# A minibinder against a peptidase M15A C-terminal domain

The surface that this binder covers is built largely from loops. A short helix on the target offers nonpolar side chains beside a cysteine-containing loop, and the chain then runs on through an exposed, glycine-rich turn toward a more polar region edged by strands. Arginines border the site. The target is a peptidase M15A C-terminal domain-containing protein, and the 84-residue minibinder meets it with two helices and an N-terminal loop.

Target sequence: MIVLKREFASPHFKWRELECKCKRICGVGGNKARWIQPEAIEKLEVMRDLLGLPMRINSSARCPLHNAHVGGAPLSTHRSTESMPTRAFDVAITMDKDRIIEAAVEAGFNGIGINYRTFVHVDNRPRRARW

Starting binder sequence: GEEYGDYDDAKADVEDWKEEVEYIRDQVKQKLSPAELDYLKEYIEVLLKILKRKAKRADGEDAKEYQRLIKEAEALLKQVEAQQ

All structures and binding effects described here are computed predictions, not measurements. Each mutant is made from the best design so far, called the incumbent, and compared with it. Mutations always refer to the binder.

## D6E

With D6E, the binder is predicted to be on par with the incumbent. In the binder's N-terminal loop, D6 forms a salt bridge with target R62, hydrogen-bonds to target S76, and bonds through its backbone to target Y116. Glutamate keeps the charge but is a methylene longer, and it only grazes the area around target S76 and H121. Binder E3, Y4 and V46 also lose contacts. That these losses cost so little suggests the loop's starting arrangement contributes little. D6 stays.

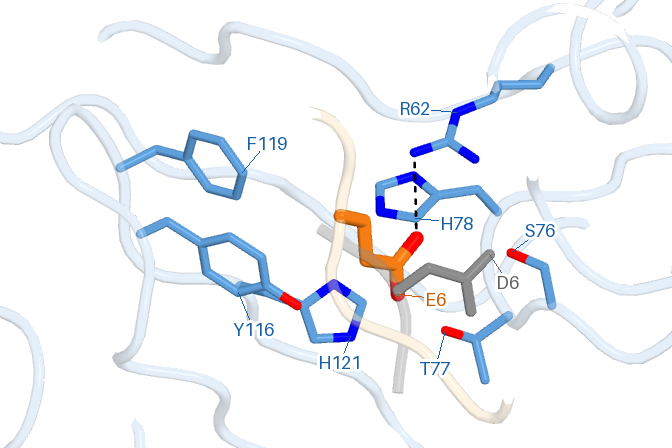
The D6E site, with the old side chain in gray, the new one in orange and target residues, including R62, S76, Y116 and H121, in blue. In every panel, a dashed line is a polar contact in that particular model; the text goes by what most predictions agree on, which may be fewer bonds.

## D9G

Predicted affinity after D9G stands above that of the incumbent. D9, in the same loop, hydrogen-bonds to the backbone of target A73, whereas glycine merely brushes target G71, G72 and A73. The binder shifts as a result: its Y7 settles on target L75 and its A35 on target I25, while its E3 and Y4 give up their contacts. Glycine takes little room and allows unusual backbone angles, so it may let the loop fit the target's turn more comfortably. D9G is carried forward.

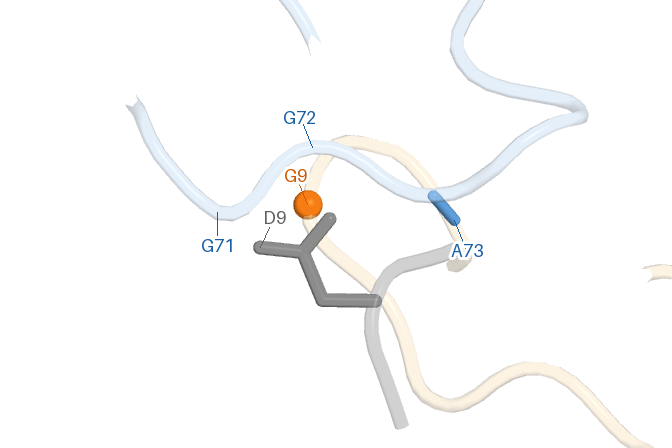
The D9G site beside target G71, G72 and A73.

## I50V

Carrying I50V, the binder is expected to attach less firmly. I50, on the second helix, lightly touches target A68, and valine, shorter by a methyl group, makes no lasting contact. Far from the mutation, binder Y7 leaves target L75 for A129 and W131. The cost could lie in that rearrangement or in the binder's own packing, but the contacts do not settle the matter. I50 is kept.

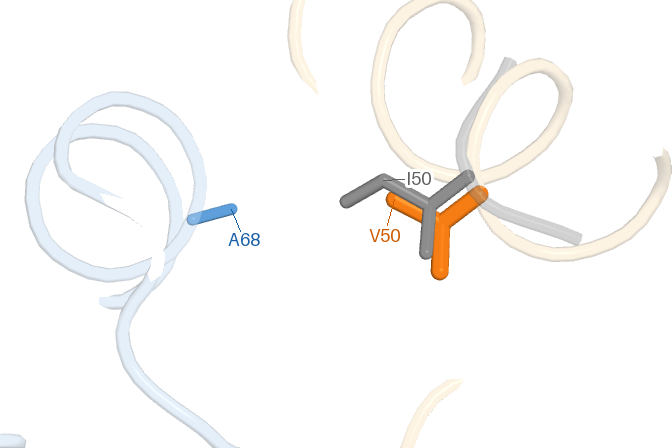
The I50V site with target A68.

## D6L

The D6L mutant binds about as well as the incumbent in the prediction. In the pose adopted since D9G, binder D6 simply rests against target W131. Leucine, similar in shape but nonpolar, only skims target R125, while binder D8 gains packing on target S76 and hydrogen bonds to target T77. Position 6 appears to need no carboxylate in this arrangement, perhaps because its neighbor can supply one. The incumbent is unchanged.

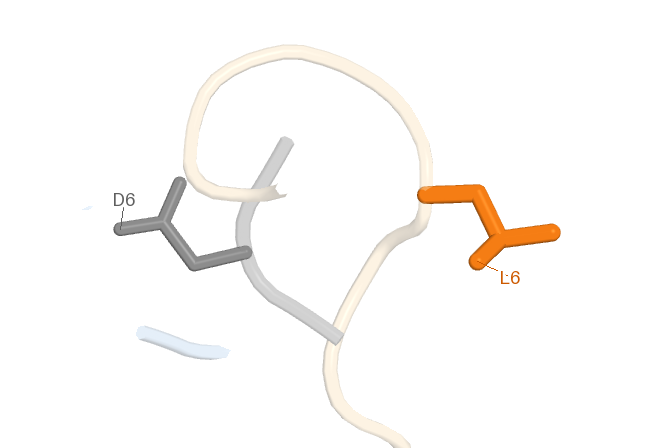
The D6L site, with the earlier binder laid onto the new pose and no target residue near enough to be drawn.

## A35L and Y43K

Predicted binding after A35L and Y43K together is far worse than that of the incumbent. Both lie on the second helix, where A35 rests on target I25 and Y43 covers target P64 and L65. The mutant cannot be placed reliably on the target, so it has no new contacts to read. Lysine brings a charge to a nonpolar patch near target R79, and leucine may crowd a space that alanine fits. Either could be responsible, and neither is kept.

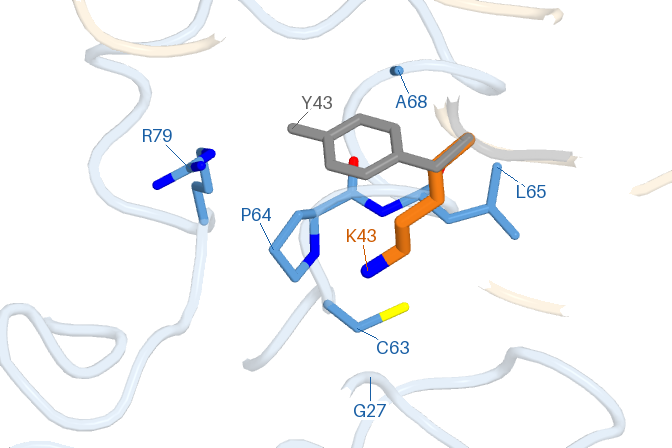
Y43K near target P64, L65 and R79, with the mutant laid onto the earlier design's pose.

## D16Q

D16Q makes for a better predicted binder than the incumbent. On the first helix, D16 packs against target P74 and L75. Glutamine preserves that packing and adds a hydrogen bond to the backbone of L75, while binder Y7 gains contact with target S76. A neutral amide is easier to shield from water than a carboxylate and can donate hydrogen bonds, which plausibly suits a loop of nonpolar side chains and exposed backbone. D16Q joins the incumbent.

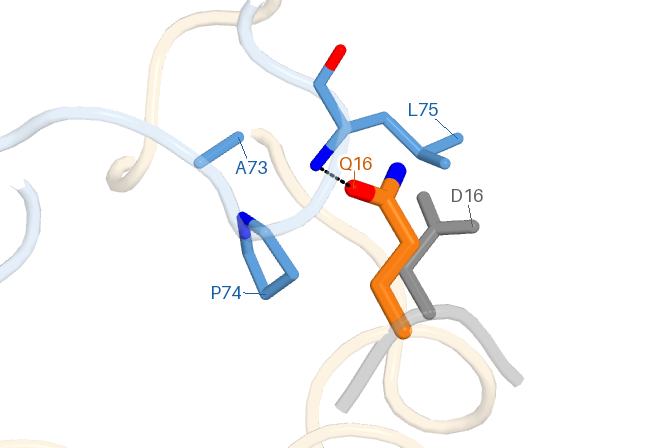
The D16Q site against target A73, P74 and L75.

## D6H

After D6H, computed affinity falls below that of the incumbent. The setting of position 6 has changed again: with Q16 in place, binder D6 hydrogen-bonds to target S76 and T77 and packs on target S76 and H121, despite the like charge of target D123 nearby. Histidine gives this up and lies against target W131. Binder Q27, L32 and E36 also part from target V28. The lost hydrogen bonds may explain the decline, since the earlier, harmless replacements were made before this particular network formed. D6 remains.

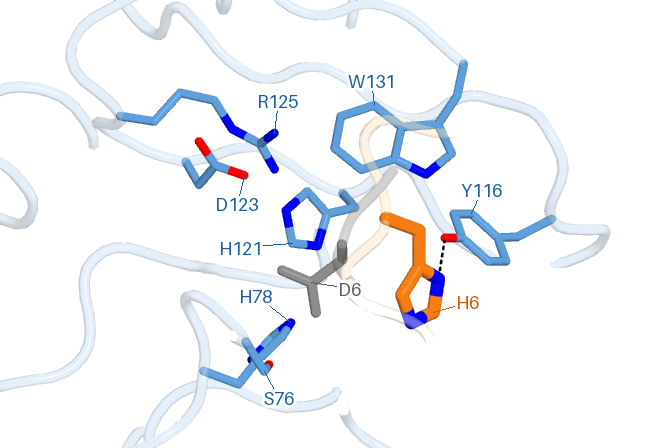
The D6H site among target S76, H78, H121, D123 and W131.

## Y39S

With Y39S, the binder is predicted to hold the target far less firmly. Y39 reaches from the second helix across target I25, C26, G27, C63 and L65, and hydrogen-bonds to the backbone of L65. The serine mutant has no dependable pose. Serine retains a hydroxyl but lacks both the ring that bridges these two target segments and the length to deliver that hydroxyl. Y39 thus looks like an anchor, and it is retained.

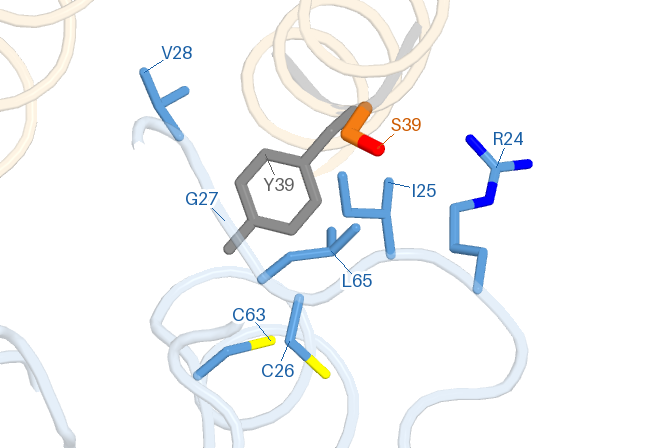
Y39S facing target I25, C26, C63 and L65, with the mutant laid onto the earlier design's pose.

## Y4Q

The Y4Q mutant is modelled as binding far worse than the incumbent. Y4, in the N-terminal loop, makes only glancing contact with target R125 and W131, and glutamine makes none that persists. The pose shifts, however, and binder D6 loses its hydrogen bonds to target T77, although it also moves away from target D123. The direct contacts of Y4 seem too slight to explain so large a drop, so its ring may help organize the loop. Y4 stays.

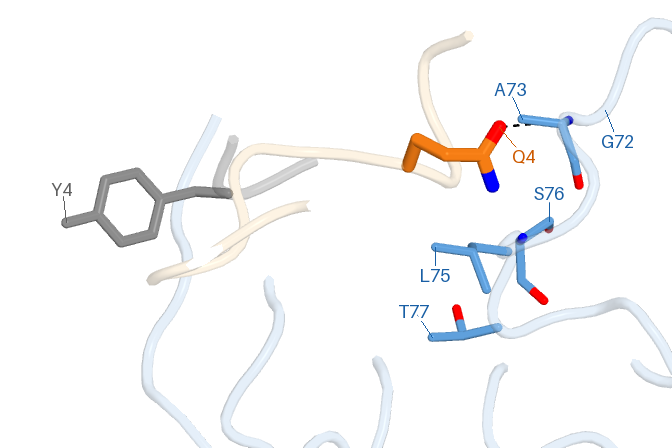
The Y4Q site near target G72, A73, L75, S76 and T77, with the earlier binder laid onto the new pose.

## E20Y and E42S

Binding after E20Y and E42S is predicted to be far poorer than the incumbent's. E20, on the first helix, packs on target P74 and forms a salt bridge with target R79. E42, on the second, pairs with target R24, packs on target L65 and hydrogen-bonds to target H69. No trustworthy complex emerges for the mutant. Removing the charged partners of both arginines is a plausible cause, as is the bulk of tyrosine, but the mutations cannot be judged separately. Both are discarded.

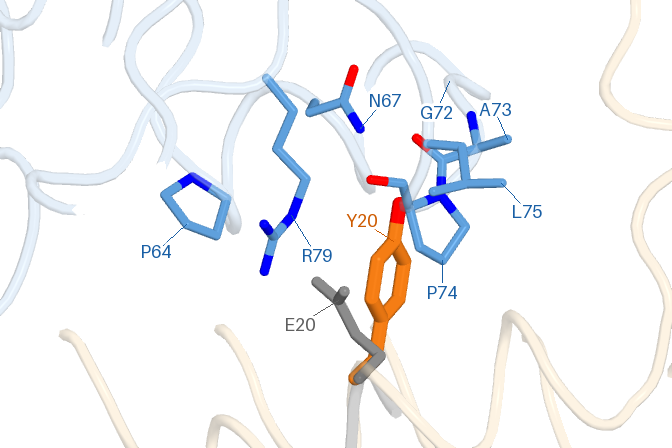
E20Y near target P74, L75 and R79, with the mutant laid onto the earlier design's pose.

## E19I

E19I gives a binder predicted to outperform the incumbent. E19 sits about a helical turn beyond Q16 and has no stable contact with the target. Isoleucine packs on target P74 and L75, probably extending the nonpolar cover over that loop. Binder Q27, L32 and E36 lose their contacts with target V28, which suggests those are dispensable. E19I is carried forward.

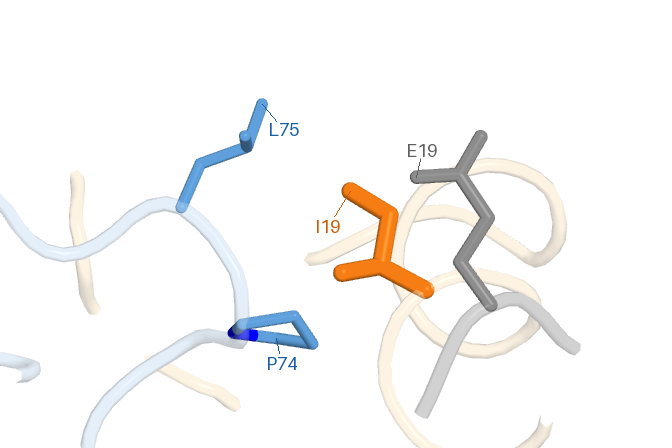
The E19I site against target P74 and L75.

## E42D and Y43F

Modelled affinity after E42D and Y43F stands above the incumbent's. At position 42, the shorter aspartate keeps the salt bridge with target R24 and now packs against it, while giving up target L65 and H69. At position 43, phenylalanine still covers target P64 and L65 but loses the hydrogen bond that tyrosine makes to target R79. Binder E20 now packs on that arginine. Charge and ring both survive, perhaps with a neater fit, though the gain cannot be assigned to either mutation. Both enter the incumbent.

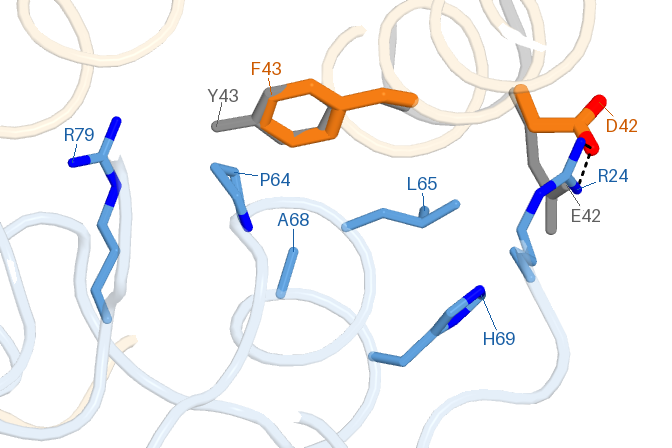
Y43F and E42D with target R24, P64, L65, H69 and R79.

## Y4W and I50V

Carrying Y4W and I50V, the binder is expected to grip less firmly. Tryptophan loses the light contact of Y4 with target R125 and W131, and valine loses that of I50 with target A68. I50V was unfavorable alone in an earlier design and could account for the decline here, leaving the effect of tryptophan uncertain. Neither is kept.

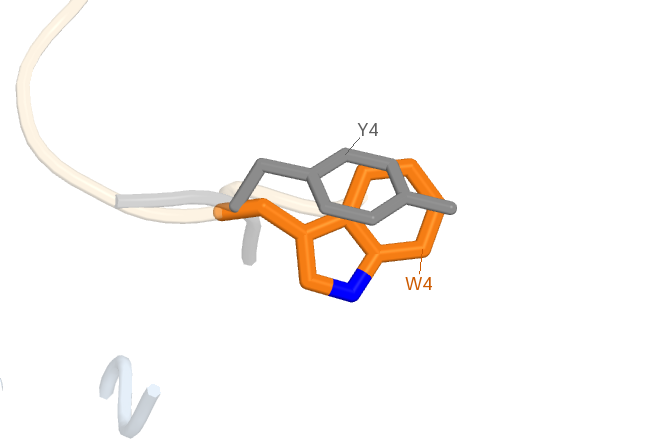
The Y4W site, with no target residue near enough to be drawn.

## Q16H

The Q16H mutant binds far worse than the incumbent in the prediction. Q16 packs on target P74 and L75 and hydrogen-bonds to the L75 backbone; with histidine, the binder's position becomes uncertain. Histidine can also donate a hydrogen bond, but its rigid ring may not fit a place that accepts aspartate and favors the flexible glutamine. Q16 is retained.

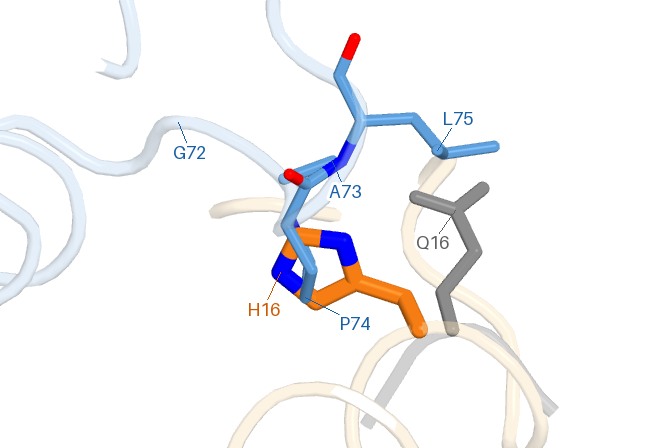
Q16H beside target A73, P74 and L75, with the mutant laid onto the earlier design's pose.

## F43L

Computed binding after F43L is far weaker than that of the incumbent. F43 lies on target P64 and L65, and the leucine mutant yields no reliable pose. Leucine is also hydrophobic, but it is smaller and branched. Flat aromatic rings stack well against proline, so shape probably matters here as well as nonpolar character. F43 stays.

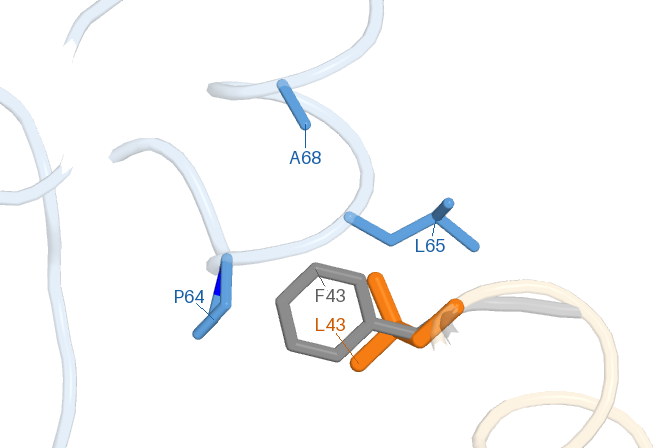
F43L facing target P64, L65 and A68, with the mutant laid onto the earlier design's pose.

## F43M

F43M leaves a far poorer predicted binder than the incumbent. The packing of F43 on target P64 and L65 again gives way to a complex that cannot be modelled with confidence. Methionine has reach and flexibility but no broad, flat face. Among the residues tried here, only tyrosine and phenylalanine support a defined complex, which points to a need for the ring. The mutation is not kept.

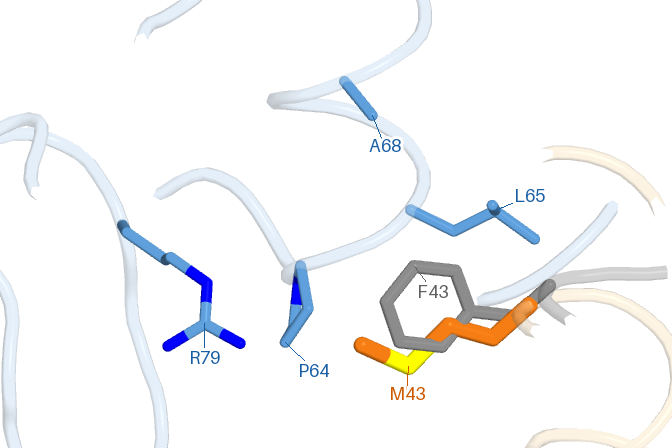
The F43M site with target P64, L65, A68 and R79.

## The resulting design

The best design overall combines D9G, D16Q, E19I, E42D and Y43F. It is predicted to bind far better than the starting binder, and its interface is modelled with confidence.

Final binder sequence: GEEYGDYDGAKADVEQWKIEVEYIRDQVKQKLSPAELDYLKDFIEVLLKILKRKAKRADGEDAKEYQRLIKEAEALLKQVEAQQ

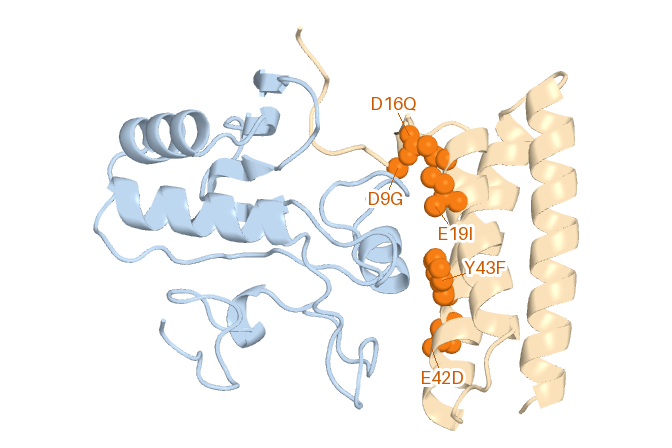
The final complex, with the target in pale blue, the binder in pale orange and the side chains that differ from the start as orange spheres.

## What this target wants from a binder

The predictions favor aromatic rings over the target's short helix. Binder Y39 spans target R24, C26, C63 and L65 and bonds to the L65 backbone, while F43 covers target P64 and L65, flanked by binder Y23 and V46. Serine at 39 and leucine or methionine at 43 are strongly disfavored.

At target P74 and L75, the predictions favor nonpolar cover with a well-placed hydrogen bond: isoleucine at binder position 19 and glutamine at 16, alongside binder W17 and Y7. Acids do less well at 16 and 19, and histidine at 16 is best avoided. Acids appear better placed opposite the arginines, with binder E20 at target R79 and binder D42 at target R24, although neither salt bridge was tested alone.

In the binder's N-terminal loop, glycine is favored at 9, where it ends up making a backbone hydrogen bond with target G71. Aspartate at 6 is preferred to histidine once it engages target S76 and T77. Finally, the predictions favor keeping binder Y4 and I50, which scarcely touch the target yet lose predicted affinity when changed to glutamine and valine, respectively.